Holo-[acyl-carrier-protein] synthase from bacteria posed a problem of mixed chemistry. Its helical site put aromatic and aliphatic side chains among arginines and acidic residues, so a binder had to cover greasy surface while accommodating charges of both signs. The binder here was a nanobody. Every gain or loss described below was a computed estimate, as was every structure, and nothing was measured.

Target sequence: MKGVGIDIISVKRIKDLIETYGERFLNRVFTENEIEYSKKIFNYAEAFAGRFAAKEAIIKVKGKMIPFKKIEILNMDDGKPYAKGFENINISISHEREFAVAIAIEMEYDEFVSKK

Starting nanobody, numbered sequentially rather than by an antibody scheme: QVQLQESGGGLVQAGGSLRLSCAASGRTENMDAHGWYRQAPGKEREFVATIILFDLDDYADSVKGRFTISRDNAKNTVYLQMNSLKPEDTAVYYCAAAPSGIFLGLGSSEDEMDYWGQGTQVTVSS

The predicted pose of the binder on its target:
Amino acid sequence: MKGVGIDIISVKRIKDLIETYGERFLNRVFTENEIEYSKKIFNYAEAFAGRFAAKEAIIKVKGKMIPFKKIEILNMDDGKPYAKGFENINISISHEREFAVAIAIEMEYDEFVSKK
Amino acid sequence: QVQLQESGGGLVQAGGSLRLSCAASGRTENMDAHGWYRQAPGKEREFVATIILFDLDDYADSVKGRFTISRDNAKNTVYLQMNSLKPEDTAVYYCAAAPSGIFLGLGSSEDEMDYWGQGTQVTVSS
């Protein structure tokens, strides 16, 4: 294991940013795919907050600044989130109405392949 | 504890420009909201500009198009570029900051700012 990152964010804060700044906020932080997916969700603020927290968690595990749009959080068919282009990083997102939390765990290649 | 120090104020002729700086020191991590406020003699302090995460900025109508807020996170410094200055811009300018927990970019909510600088005088002569 090369490292771990965790982040927590207020869902209300994300909702307030969306209501106040709209597309200025969304387009600076999220990809078009993330925006389209998240807008379809009834509680869209939770979807955006989860992705925000995941991007922050990945930045923390990498230990360097990465533009948020370069970290694209997508979902597999079963709903599991992943970061496109960060195959050695496992992420998990959870939220409870008021907060979203994300963890990112970066695996060494040997750990990833030989994990059994 | 965060400490804020303004600089760059002074006397300038109408139509001129000044750039104010606000250097932050102390525990500056998570200081995501910054703002500039001003107070003319005998008046209440008023909002000038804010900048929050992702450099989302907002301005009072009276300065929109003339003033620009920006920041350099590597230097922990926020700037206010003031162009086309008018005598009505004469005031003491205060820098303010708040932690990430108050990201509402409603630049008029000075009550939500936790830290304030001592102020720098800007005087615009006609």

In the starting model, F54 in the binder's CDR2 loop nestled against target F25, V29, F52 and F68. Nearby, binder L56 lay across target Y21, R24, F25 and R28, and binder D57 paired with target R24. From CDR3, F103 and L104 rested on target R13 and D16, respectively. Each trial mutated the best design so far, called the reference, and was compared with it.

## Trial 1: H34, F54 and L104

H34→T/F54→P/L104→S was predicted to bind more weakly than the starting design. H34 in CDR1 had made no lasting contact, but the other mutations replaced the ring facing the target's phenylalanines and the leucine against target D16. The variant could not be placed reliably, so lost packing was only a likely cause.

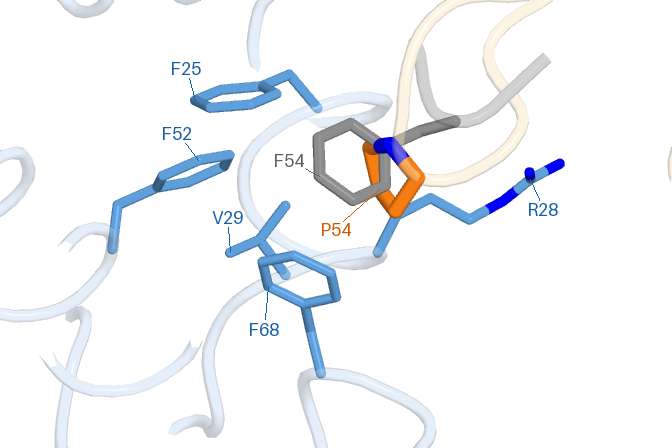
F54→P beside target F25, R28, V29, F52 and F68, with the old side chain gray, the new one orange and target residues blue. Each close-up shows one of several predicted models, with close polar atoms joined by dashes; the discussion ignores those that don't recur across predictions.

## Trial 2: I52, F54 and L104

I52→R/F54→L/L104→G scored below the reference. Binder I52 in CDR2 had leaned on target Y21, and arginine brought a charge to that contact. Leucine kept position 54 hydrophobic but smaller, while glycine removed the side chain at 104. No dependable pose emerged to separate these effects.

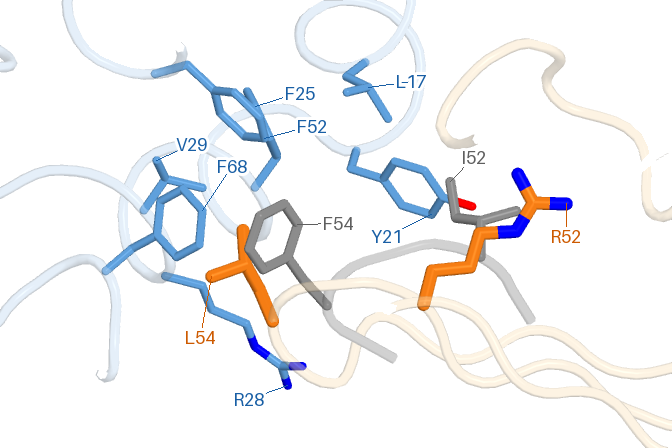
F54→L and I52→R among target Y21, F25, V29, F52 and F68.

## Trial 3: I52, F54 and L56

With I52→W/F54→I/L56→Q, predicted affinity was lower. All three CDR2 residues had lain against target aromatics, and they became bulkier, branched and polar, respectively. Any of these changes might have spoiled the fit, and the new binding geometry was uncertain.

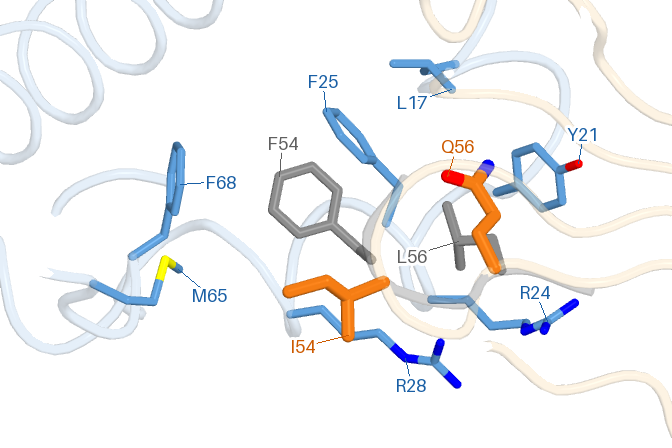
F54→I and L56→Q laid onto the reference pose, near target Y21, R24, F25, R28 and F68.

## Trial 4: F54 and S100

F54→R/S100→A was predicted to bind more weakly. S100 in CDR3 had no stable partner, so suspicion fell on position 54, where burying a charge among the target's nonpolar side chains would be costly. Without a trustworthy model of the complex, that remained an inference.

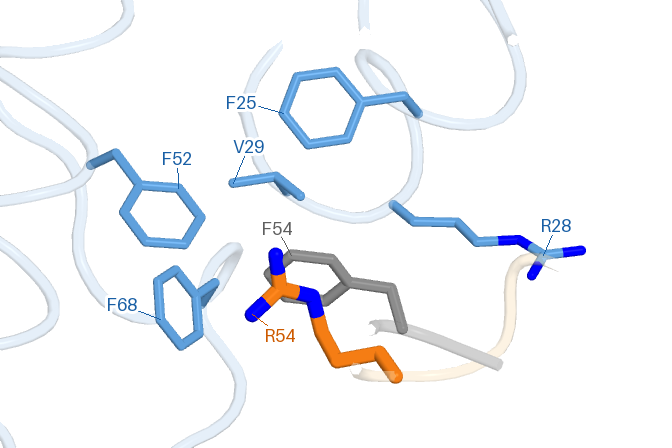
F54→R overlaid on the reference pose, with target F25, R28, V29, F52 and F68.

## Trial 5: D57 and G101

D57→F/G101→L scored below the reference, which was still the starting design. Phenylalanine could not keep the salt bridge to target R24. In CDR3, G101 had only grazed target R13, and leucine may have crowded or stiffened the loop. The variant had no well-defined placement.

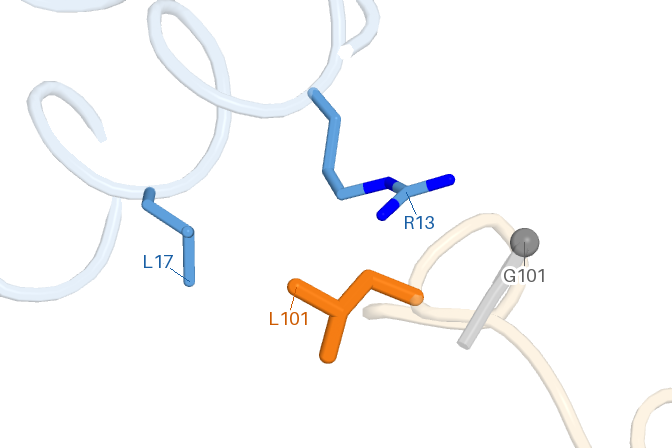
G101→L superimposed on the reference pose, near target R13 and L17.

## Trial 6: L53 and S100

L53→R/S100→D was predicted to bind more tightly, and both mutations were carried forward. In CDR2, L53 had merely brushed target F52, whereas the longer, positive R53 formed a salt bridge with target E56. Binder D100, like the serine before it, made no steady contact. The new charge pair was the likelier explanation, although neither mutation was tested alone.

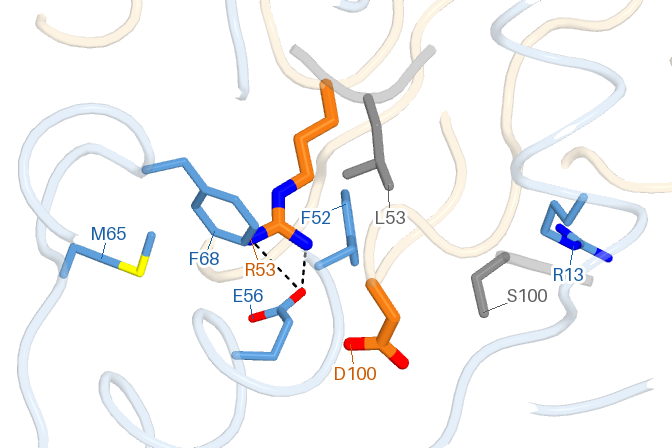
L53→R and S100→D with target R13, F52, E56, M65 and F68.

## Trial 7: L56 and F103

Predicted affinity was much lower for L56→Q/F103→R than for the new reference. Glutamine put a polar amide where leucine had covered target Y21, R24, F25 and R28. Binder F103 by now only skimmed target R13, but an arginine there might have repelled it. No reliable pose was available to check either idea.

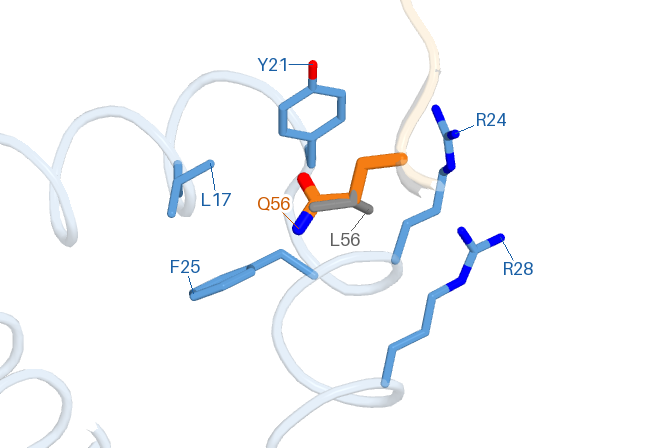
L56→Q laid onto the reference pose, among target L17, Y21, R24, F25 and R28.

## Trial 8: F54

F54→H alone scored far below the reference. The phenylalanine had sat against target V29, F52 and F68, with a backbone hydrogen bond to target R28, and the variant found no convincing position. Histidine is aromatic but smaller and more polar, which suggested that a ring alone was not enough for this patch.

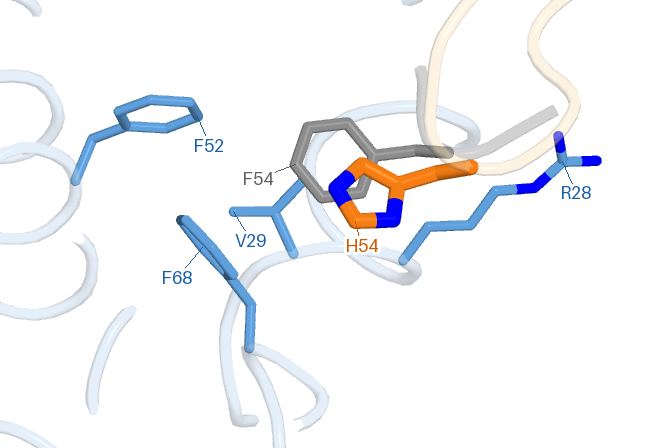
F54→H overlaid on the reference pose, beside target R28, V29, F52 and F68.

## Trial 9: R53, F54 and G105

R53→I/F54→S/G105→A was predicted to bind far more weakly. It removed both the charge paired with target E56 and the ring at 54. Alanine may also have disturbed CDR3, where G105 had made a backbone hydrogen bond to target Y21. The complex was too uncertain to apportion the loss.

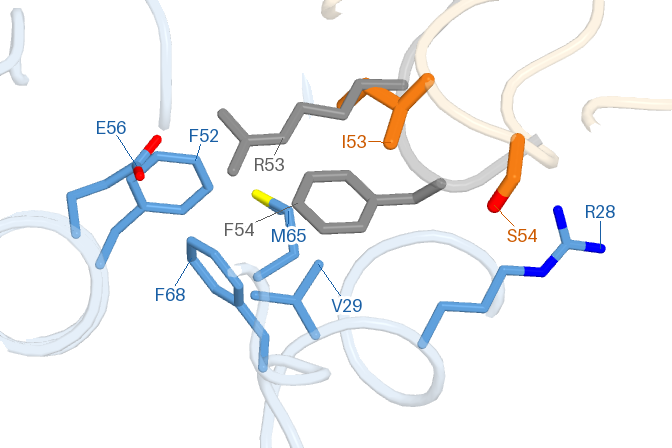
R53→I and F54→S placed on the reference pose, with target V29, F52, E56 and F68.

## Trial 10: D57

For D57→G, predicted affinity was lower. The aspartate's salt bridge with target R24 gave way to faint contact with target Y21 and R24. As a single mutation, this supported a useful role for the charge pair, though glycine's flexibility could also have contributed.

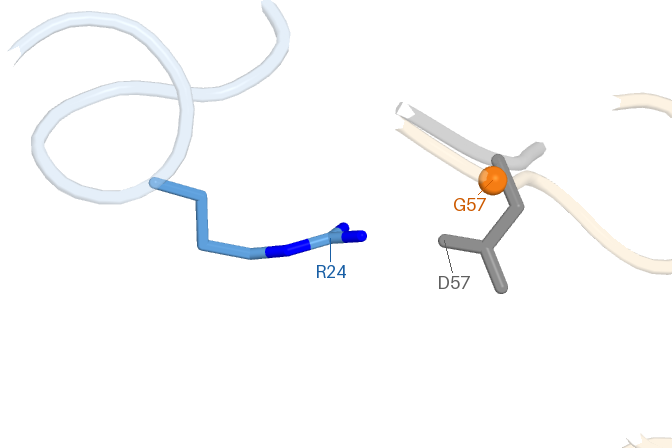
D57→G next to target R24.

## Trial 11: D55, I102 and L106

D55→Q/I102→Q/L106→G scored above the reference, and all three mutations were kept. In CDR2, Q55 retained the aspartate's backbone hydrogen bond to target R28. In CDR3, I102 had lightly touched target R13 and L106 had packed against target T20, while neither replacement held a steady contact. The contacts did not explain the gain.

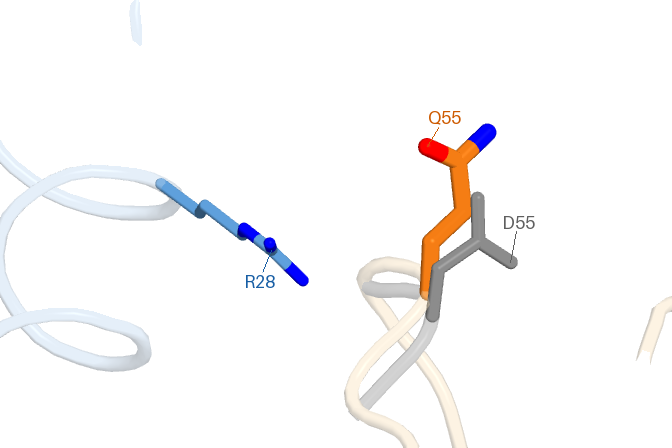
D55→Q next to target R28.

## Trial 12: F103

F103→V was predicted to bind much more tightly and became the reference. The phenylalanine had by then lost any stable contact. V103 made a backbone hydrogen bond to target R13, and binder D100 gained one to the same arginine. The smaller, β-branched side chain probably helped indirectly, by letting CDR3 settle into a shape suited to those bonds.

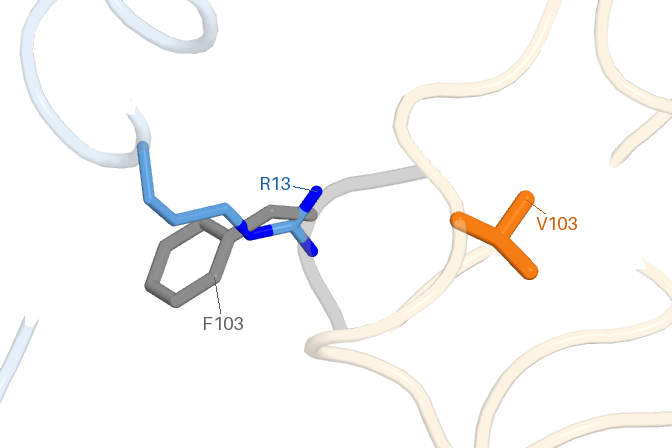
F103→V near target R13, with the previous binder laid onto the new pose.

## Trial 13: R53, D100 and L104

R53→I/D100→Q/L104→T scored far below this reference. Binder R53 had paired with target E56 and packed against target F68, while binder D100 had held target R13 through a salt bridge and a backbone hydrogen bond. Their neutral replacements made only glancing contacts.

Binder L104 had covered target D16, L17 and T20 and made a backbone hydrogen bond to target Y21, whereas threonine offered just a backbone bond to T20. Binder V103 also lost its bond to target R13. Any of these losses could have contributed.

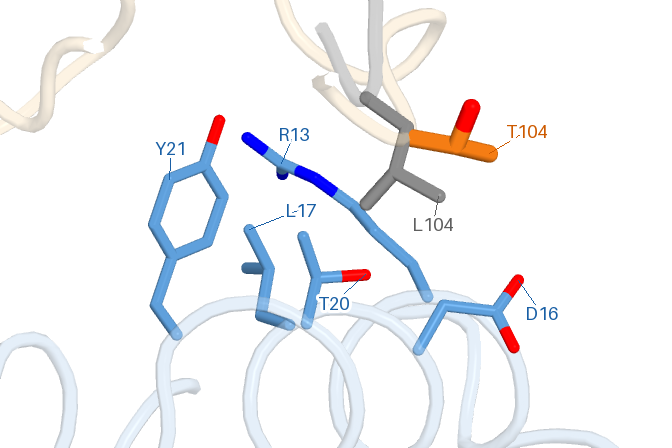
L104→T among target R13, D16, L17, T20 and Y21.

## Trial 14: D100

With D100→P, predicted affinity was far lower. Proline kept neither of the aspartate's links to target R13, and the damage spread along CDR3. Binder V103 lost its hydrogen bond to that arginine, and binder L104 lost its packing on target D16 and its bond to target Y21. Proline lacks both the charge and a backbone NH, and its rigid ring may have reshaped the loop.

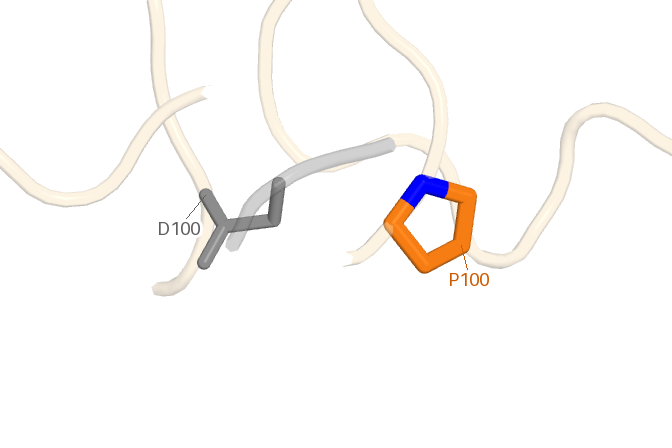
D100→P, with the previous binder laid onto the new pose and no target residue close enough to draw.

## Trial 15: R53 and V103

R53→N/V103→I was predicted to bind much more weakly. Short, neutral asparagine could not reproduce the salt bridge to target E56, and isoleucine's extra carbon may have upset the loop beside target R13. The variant gave no credible pose, and the two effects could not be separated.

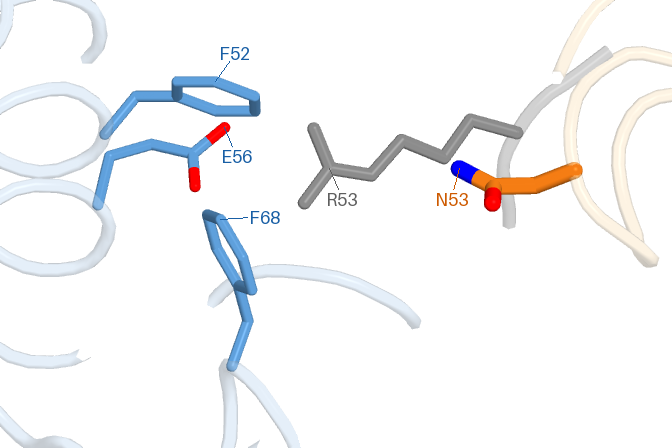
R53→N superimposed on the reference pose, with target F52, E56 and F68.

## Trial 16: F54

F54→Y scored far below the reference. Tyrosine added only a hydroxyl to the ring lodged against target F25, V29, F52 and F68, yet the binder could no longer be positioned with confidence. That nonpolar patch plausibly offered the hydroxyl neither room nor a hydrogen-bonding partner.

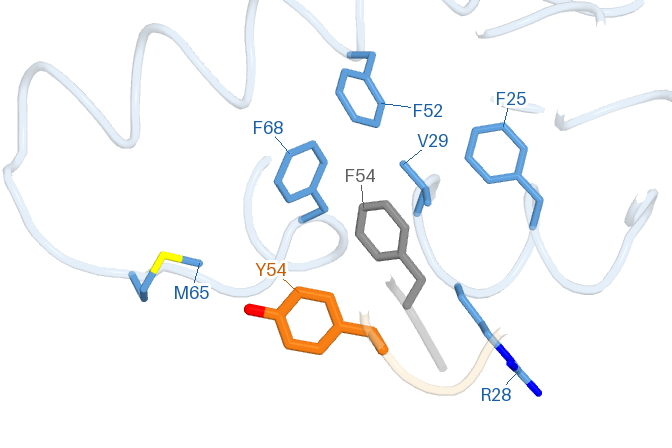
F54→Y laid onto the reference pose, among target F25, V29, F52, M65 and F68.

## Trial 17: F54 and G105

Predicted affinity was much lower with F54→M/G105→E. The binder shifted, and M54 lay against target I9, L17, F25 and F52, without the phenylalanine's contacts to target R28, V29 and F68. Binder E105, like the glycine, only brushed target Y21.

Binder I52 moved from target Y21 to L17, binder R53 left target F68, and binder D100 lost its backbone bond to target R13. New salt bridges, from binder D32 to target R13 and from binder R53 to target D7, evidently did not compensate. Flexible methionine may have anchored the loop less precisely than a flat ring, though the glutamate could also have mattered.

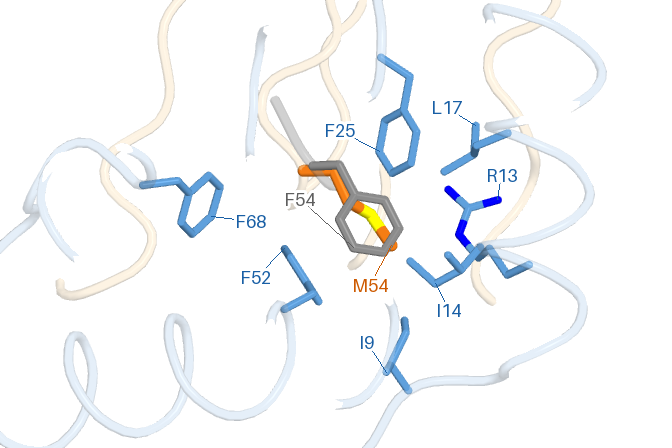
F54→M near target I9, L17, F25, F52 and F68, with the previous binder laid onto the new pose.

## Trial 18: F54

F54→P on its own was predicted to bind far more weakly. Proline was probably too small to fill the space among the target's phenylalanines, and it may have disrupted the backbone hydrogen bond to target R28. The variant's own contacts remained unresolved.

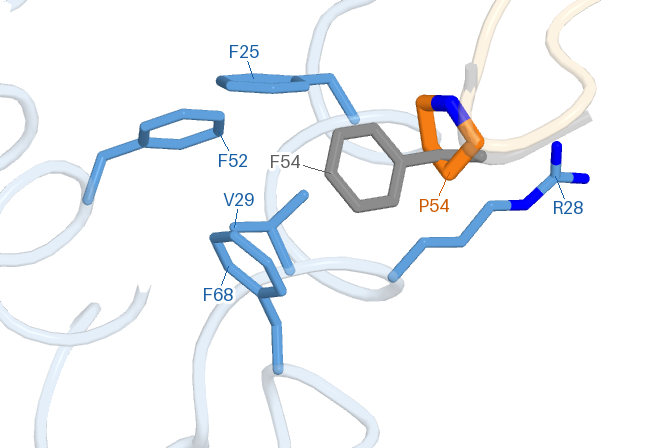
F54→P overlaid on the reference pose, with target F25, R28, V29, F52 and F68.

## The final design and its lessons

The best design came from trial 12 and carried L53→R/D55→Q/S100→D/I102→Q/F103→V/L106→G. It was predicted to bind far more tightly than the start, with a confidently modelled interface.

Final sequence: QVQLQESGGGLVQAGGSLRLSCAASGRTENMDAHGWYRQAPGKEREFVATIIRFQLDDYADSVKGRFTISRDNAKNTVYLQMNSLKPEDTAVYYCAAAPDGQVLGGGSSEDEMDYWGQGTQVTVSS

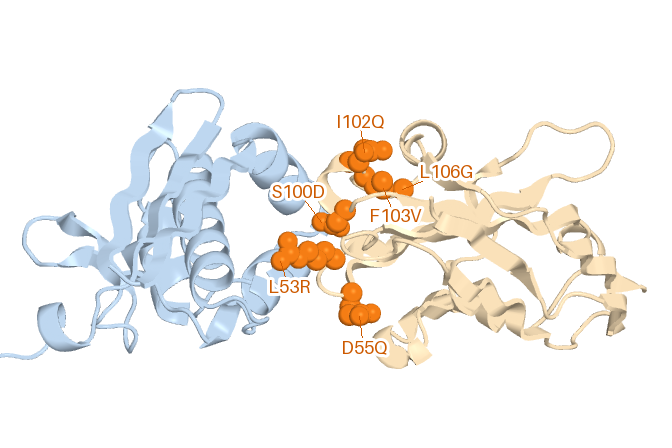
The final complex, with the target pale blue, the binder pale orange and side chains that differ from the start as orange spheres.

The predictions favored a hydrophobic CDR2 anchor flanked by complementary charges. At its center was phenylalanine at binder position 54, against target F25, V29, F52 and F68. Every variant that replaced it scored lower, including histidine, tyrosine and proline tested alone. Binder I52 and L56 extended the nonpolar packing to target Y21, although they were only mutated alongside other positions. Around this core, the models preferred arginine at 53 for target E56 and aspartate at 57 for target R24.

In CDR3, the predictions favored aspartate at 100 and a compact valine at 103, both engaging target R13, with leucine at 104 covering target D16, L17 and T20. They argued against polar or smaller replacements for the anchor, against neutralizing the binder's paired charges, and against proline at 54 or 100, where the modelled interface used backbone hydrogen bonds.